This site asks a binder to cover aromatic and other nonpolar surface while accommodating the acidic side chains scattered through it. The target is an Activator of Hsp90 ATPase homologue 1/2-like C-terminal domain-containing protein from Microbacteriaceae, and the binder is a nanobody. All structures and binding outcomes here are computed predictions, not measurements.

Target sequence: MTDDSLSLTVTSGTSVAAVWFALTDGRDGWWPELALEPEVGAAVRETWTEDGRERSADGHVTEAAPPNALGFVWQQATWPAPLHVRFVVEQAGGGSLVTVSEADFAQLPDGSVVRSAHEDGWAFHLTNLLAAASW

Starting nanobody: QGQLVESGGGLVQPGGSLRLSCADAGDSFGVATLAWYRQAPGKERELVARILALGTTRYADFVKGRFTISRDNAKSTLYLQMNSLKPEDTAMYYCAREDFTSLFSPPKTYWGQGTRVTVSA

This is the structural model for those sequences.
């Protein structure tokens, strides 16, 4: 894997439509911290609490091609550049293949550290996406 | 929030094997990222192995193929099989559950109380 990007791919026994719903309209059920409407240009915001203070990463949707692709950028206010995220949901046999990628880590001071942490976080959230899709 | 309880530590000779277990009484075991950490006297706690909810495993470089992390979701139990043990593996071993609420924050880590592994002649 290059220092500039990460990519995780998983298979699901659920349909492309079910995964897409869980990723978009159903996301509040498993990832309420992320505010995102699947329309190009719509604001993206993830919030968390750190040391008793609310923090956020902010950006906007760059791609919304239901039911197959959702892309957005996001960054913390102190970062020199945003990261680019893309979800791809494809039919695979009787279910689906779900890929998340994130790129542009090389533009960050500690990009490799951020990429490693995000890889762990994406693995966690992909698991929750797949669980939510099987409702 | 459940409690993590480690077991399986003990005294073993160099080259020997131990299997550590970690029982999680919590309700989120199947979706959790789980890990083993260790802490030798006078050193900082360090990652040994991690297993993600999707099954991907990662190991610290010092493991060099000697340890295997696994999980049994039906029994809500995490395992660490340790083979070819060396004196430098002597440490308190901790089970951990790591929850991410955000891509940008450190995970919230829930720790067990630890189980001691001593490797000596």

Numbering is sequential along each chain and follows no antibody scheme. Initially, CDR1 and CDR2 meet the target helix bearing E119, D120, A123 and T127, while CDR3 reaches among target W31, W48, W74 and W79. Each candidate is made from the incumbent, the best design so far.

## Candidate 1: position 105

The predicted effect of S to T at position 105 on binding is negative. Serine rests against target W48, but with threonine the binder cannot be placed reliably, so no contacts explain the loss. Serine stays.

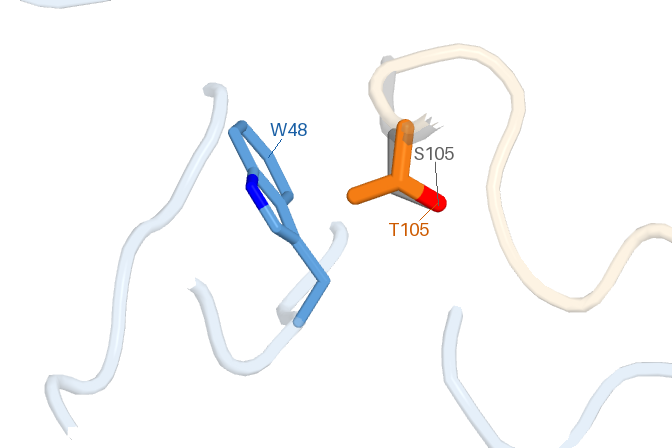
S to T at position 105 beside target W48, with the old side chain gray, the new one orange and the target blue. Dashes in these pictures mark polar contacts in a single prediction; the text goes by what most predictions agree on, which may be fewer bonds.

## Candidate 2: position 103

When L to M at position 103 is introduced, predicted binding improves. Methionine keeps leucine's contacts with target W31, W74, H118, G121, W122 and H125, preserves the backbone hydrogen bonds, and adds packing against target E46. A longer, unbranched chain probably fits this pocket better. The edit is carried forward.

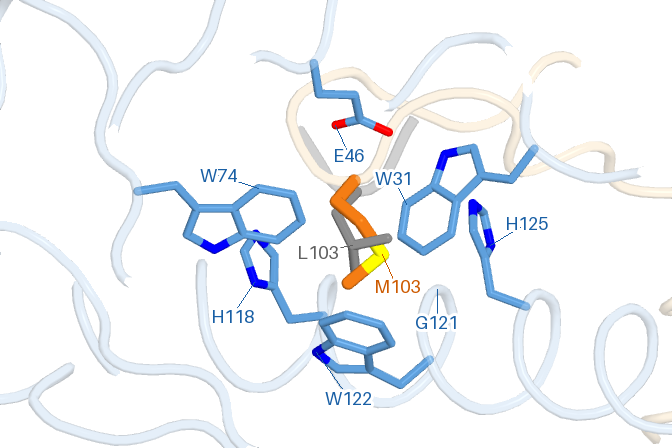
L to M at position 103 among target W31, E46, W74, H118 and W122.

## Candidate 3: positions 101 and 102

With T to F at position 101 and S to T at position 102, the binder is predicted to rank alongside the incumbent. Position 101 still only grazes the target. Threonine 102 adds packing on target E33 and E46, while neighboring backbone hydrogen bonds are traded. Neither edit is kept.

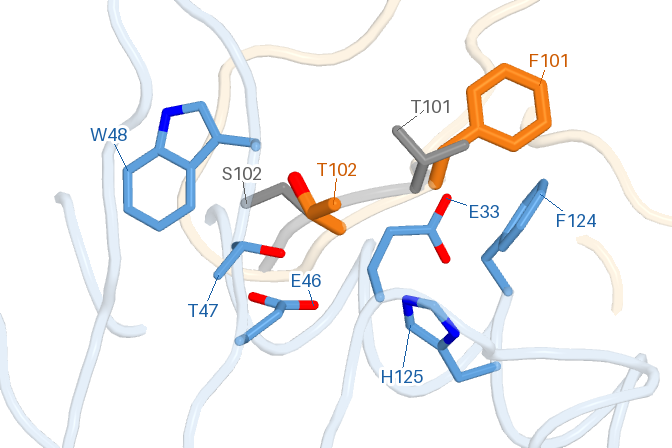
T to F at position 101 and S to T at position 102, with target E33, E46, W48 and F124.

## Candidate 4: position 58

The modelled effect of R to H at position 58 on binding is negative. Arginine forms salt bridges with target E119 and D120, whereas the shorter, mostly neutral histidine finds no lasting partner. Lost charge pairing is the likely cost, and the incumbent stands.

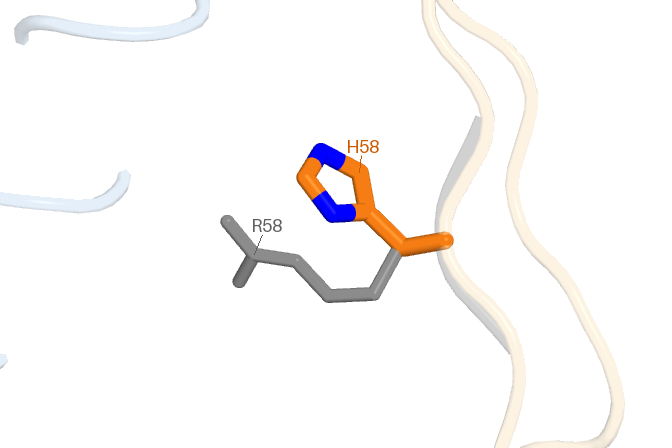
R to H at position 58, with the old binder overlaid on the new pose and no target residue near enough to draw.

## Candidate 5: position 52

When L to N at position 52 is introduced, predicted binding improves greatly. Leucine only packs against target A123; asparagine keeps that contact and hydrogen-bonds to target D120. An amide plausibly suits the neighboring carboxylate better than a hydrocarbon does. The pose also adjusts, with binder A53 shifting from target T127 to A123 and binder V31 reaching target F124. This becomes the incumbent.

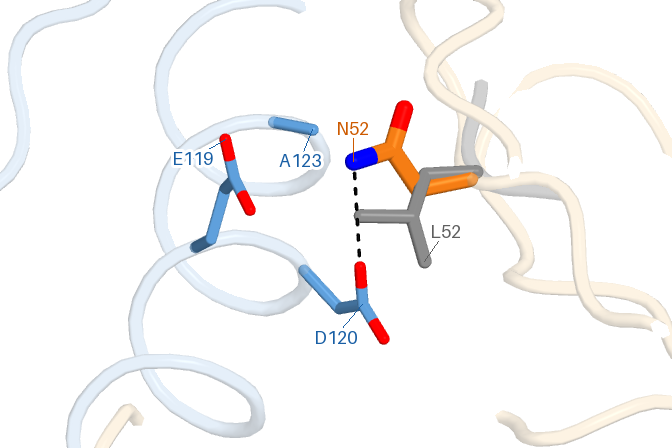
L to N at position 52 near target E119, D120 and A123, with the old binder overlaid on the new pose.

## Candidate 6: positions 56, 102, 104 and 105

With T to S at position 56, S to Y at positions 102 and 105, and F to Y at position 104, the binder is predicted to rank below the incumbent. Phenylalanine 104 nestles among target W48, A57, W74, Q76, W79 and H118, but its replacement retains only W48. Leaving that pocket may outweigh the contacts gained elsewhere, though no single edit can be blamed. All are dropped.

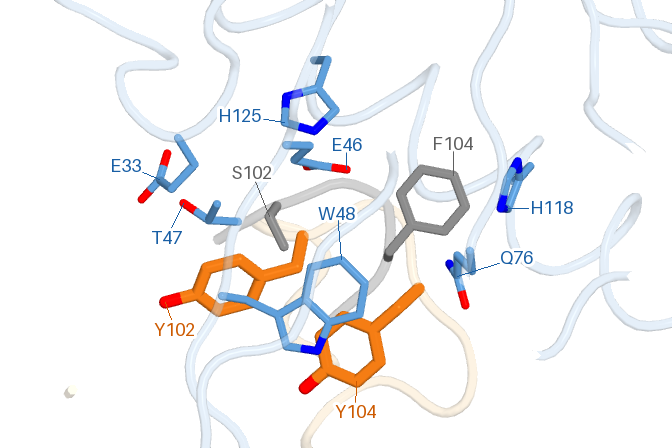
F to Y at position 104 and S to Y at position 102, with target E33, E46, W48, Q76 and H118.

## Candidate 7: position 54

The predicted effect of L to I at position 54 on binding is neutral. Both isomers cover target L8, V10 and A123, suggesting that this nonpolar patch tolerates either branching pattern. Leucine remains.

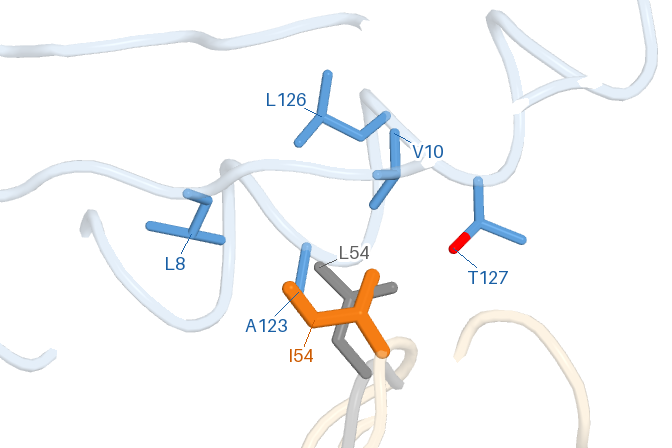
L to I at position 54 beside target L8, V10 and A123.

## Candidate 8: positions 52 and 104

When N to K at position 52 and F to Y at position 104 are introduced, predicted binding weakens sharply. No dependable pose emerges. Lysine may be too long to replace asparagine at target D120, and the aromatic pocket may resist a hydroxyl, but these remain guesses. Both edits are discarded.

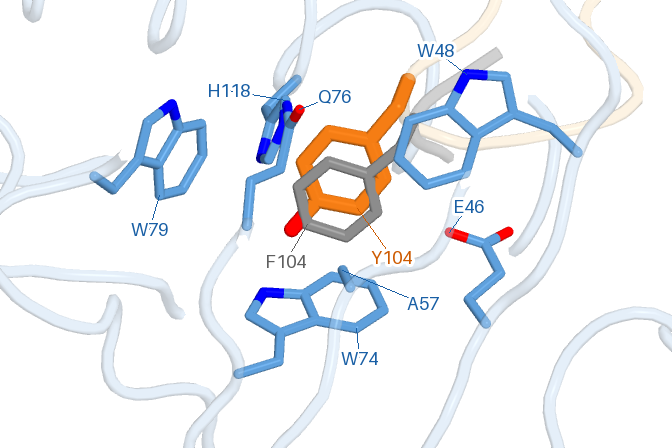
F to Y at position 104 with target W48, W74, Q76, W79 and H118.

## Candidate 9: positions 56 and 102

With T to I at position 56 and S to T at position 102, the binder is predicted to rank above the incumbent. Threonine 56 merely brushes target E119, whereas isoleucine packs against it and target L8. Position 102 keeps target E33 and E46. The extra nonpolar contact may help, although the edits are not separated. Both go forward.

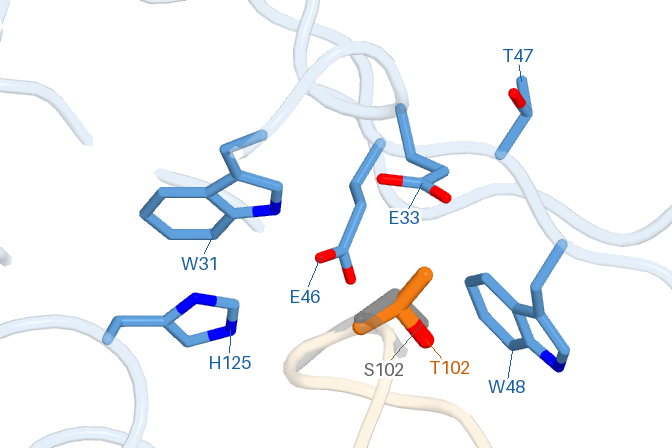
S to T at position 102 near target E33, E46 and W48.

## Candidate 10: position 30

The computed effect of G to S at position 30 on binding is neutral. Glycine skims target T127 and serine holds no persistent contact, as might be expected at the rim of an interface. Glycine stays.

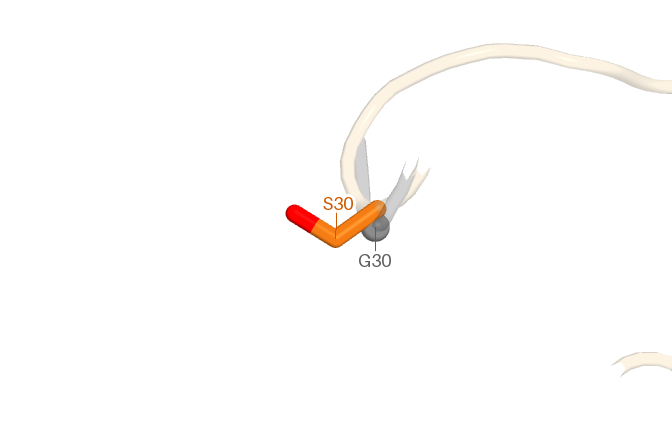
G to S at position 30, with no target residue close enough to show.

## Candidate 11: positions 102 and 103

When T to V at position 102 and M to L at position 103 are introduced, predicted binding weakens. Both positions keep their partners, and valine adds target W48, so the local contacts do not explain it. Elsewhere, binder I56 loses target L8 and binder F104 loses packing on target E46. The result fits the earlier preference for methionine without isolating it, and the incumbent holds.

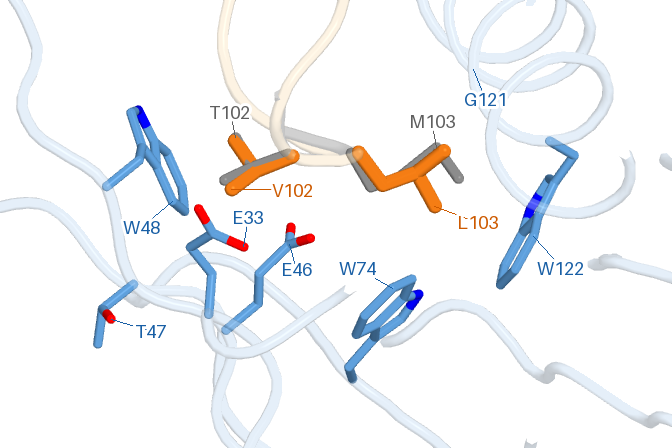
T to V at position 102 and M to L at position 103, with target E33, E46, W48, W74 and W122.

## Candidate 12: positions 58, 100, 101 and 105

With R to H at position 58, F to Y at position 100, T to F at position 101 and S to G at position 105, the binder is predicted to rank above the incumbent. Positions 100 and 101 gain backbone hydrogen bonds to target H125, and both rings lie against target F124. Histidine gives up the salt bridge to target E119 but also removes a positive charge near target R115, while glycine eases away from target W48.

Better seating of CDR3 on the helix may explain the gain. Histidine 58 is unfavorable alone in an earlier background, so it may simply be a passenger. The whole set is kept.

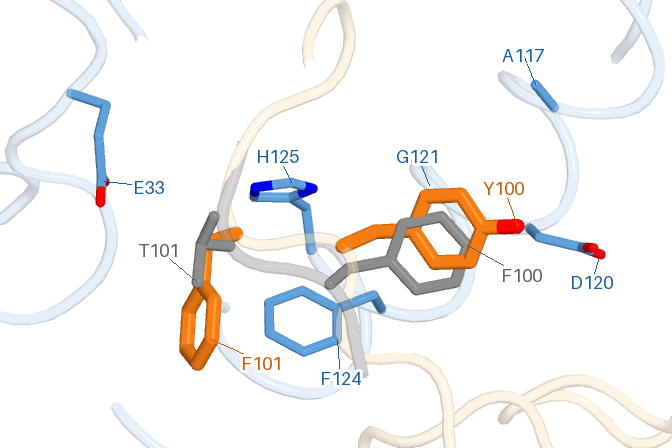
F to Y at position 100 and T to F at position 101, with target D120, G121, F124 and H125.

## Candidate 13: position 30

The predicted effect of G to D at position 30 on binding is neutral. Aspartate, like glycine, hardly reaches target T127. A hydrogen bond appears between binder H58 and target E119 without evident benefit, and the edit is not retained.

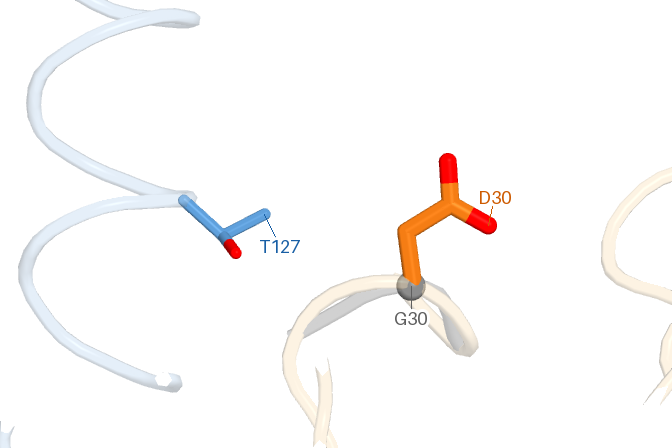
G to D at position 30 near target T127.

## Candidate 14: positions 30, 54, 103 and 105

When G to Y at position 30, L to W at position 54, M to H at position 103 and G to W at position 105 are introduced, predicted binding is much weaker. The binder has no reliable placement. Added bulk, or a polar ring in methionine's pocket, could be responsible. None of these edits survives.

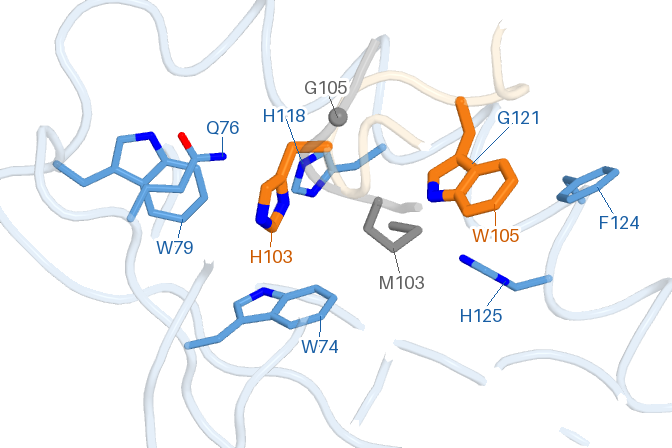
M to H at position 103 and G to W at position 105, with target W74, W79, H118 and H125.

## Candidate 15: positions 30 and 33

With G to N at position 30 and T to S at position 33, the binder is expected to rank alongside the incumbent. Position 30 stays marginal at target T127. Serine 33 settles against target D120, but binder E98 also approaches that like charge, perhaps cancelling any benefit. The incumbent is unchanged.

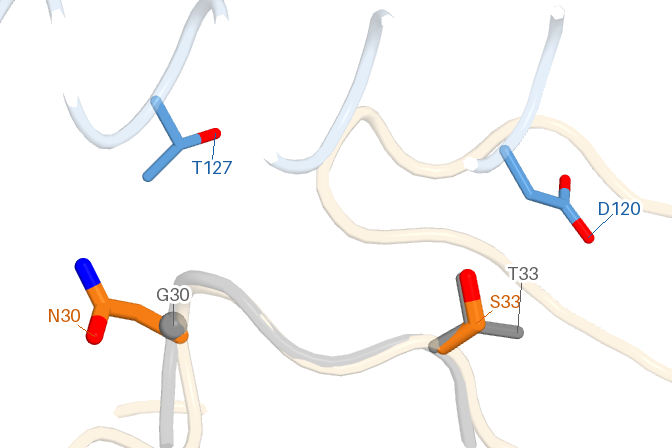
G to N at position 30 and T to S at position 33, with target D120 and T127.

## Candidate 16: positions 31, 52, 54 and 101

Together, V to I at position 31, N to G at position 52, L to H at position 54 and F to T at position 101 have a strongly negative effect on predicted binding. Glycine forfeits the hydrogen bond to target D120, histidine leaves target L8 and V10, and positions 31 and 101 lose target F124. These losses probably compound, and the set is rejected.

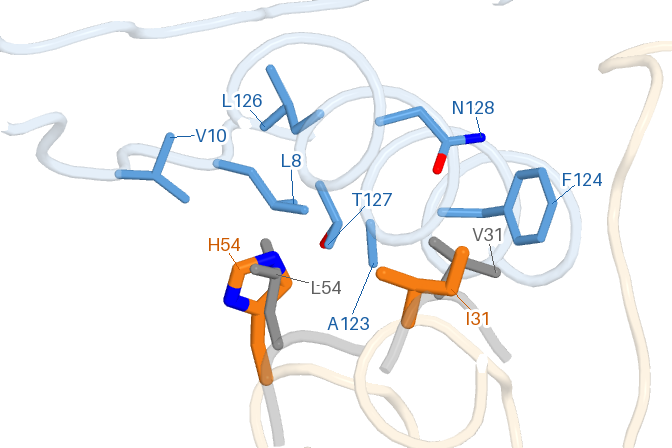
L to H at position 54 and V to I at position 31, with target L8, V10, A123, F124 and T127.

## Candidate 17: positions 50 and 101

When R to Q at position 50 and F to R at position 101 are introduced, predicted binding falls steeply. Glutamine reduces the salt bridge with target D120 to a hydrogen bond. Arginine 101 trades packing on target F124 for a salt bridge with target E33, which apparently cannot compensate. Either edit could dominate, and neither is kept.

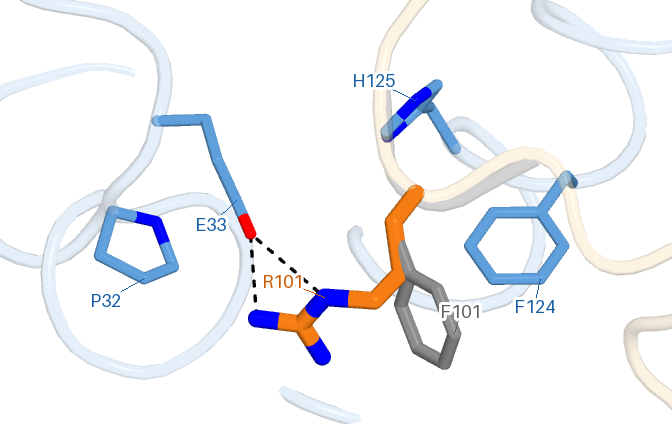
F to R at position 101 near target E33, F124 and H125.

## The final design and what the target favors

Candidate 12 is the best overall, with a confidently modelled interface and far better predicted binding than the start. It carries N52, I56, H58, Y100, F101, T102, M103 and G105.

Final nanobody: QGQLVESGGGLVQPGGSLRLSCADAGDSFGVATLAWYRQAPGKERELVARINALGITHYADFVKGRFTISRDNAKSTLYLQMNSLKPEDTAMYYCAREDYFTMFGPPKTYWGQGTRVTVSA

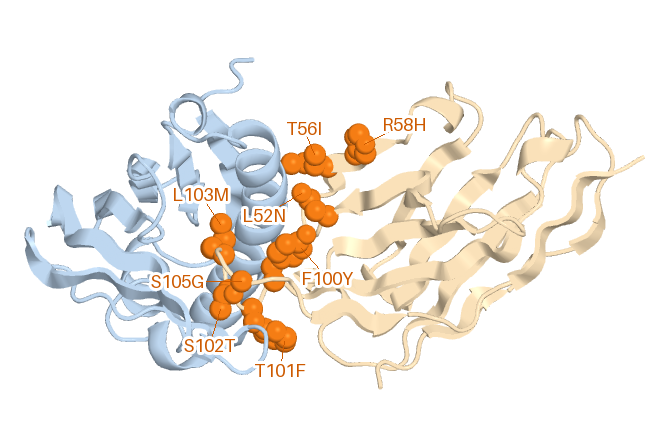
The final complex, with the target pale blue, the binder pale orange and side chains that differ from the start as orange spheres.

The predictions favor a CDR3 that fills the tryptophan-lined pocket with flexible M103 and nonpolar F104, while aromatic residues at binder positions 100 and 101 cover target F124. Around target D120 they favor polar partners: a positive charge at binder position 50 and a short amide at 52. Aliphatic side chains suit binder positions 54 and 56, next to target V10 and E119 respectively. Only the gains from N52 and M103 are isolated by single edits; the other preferences rest on contacts and combined edits.

Binder position 30 appears to offer little. The predictions argue against threonine at 105 and, less directly, against tyrosine at 104, histidine at 103, rings at 54 and giving up the polar contacts with target D120.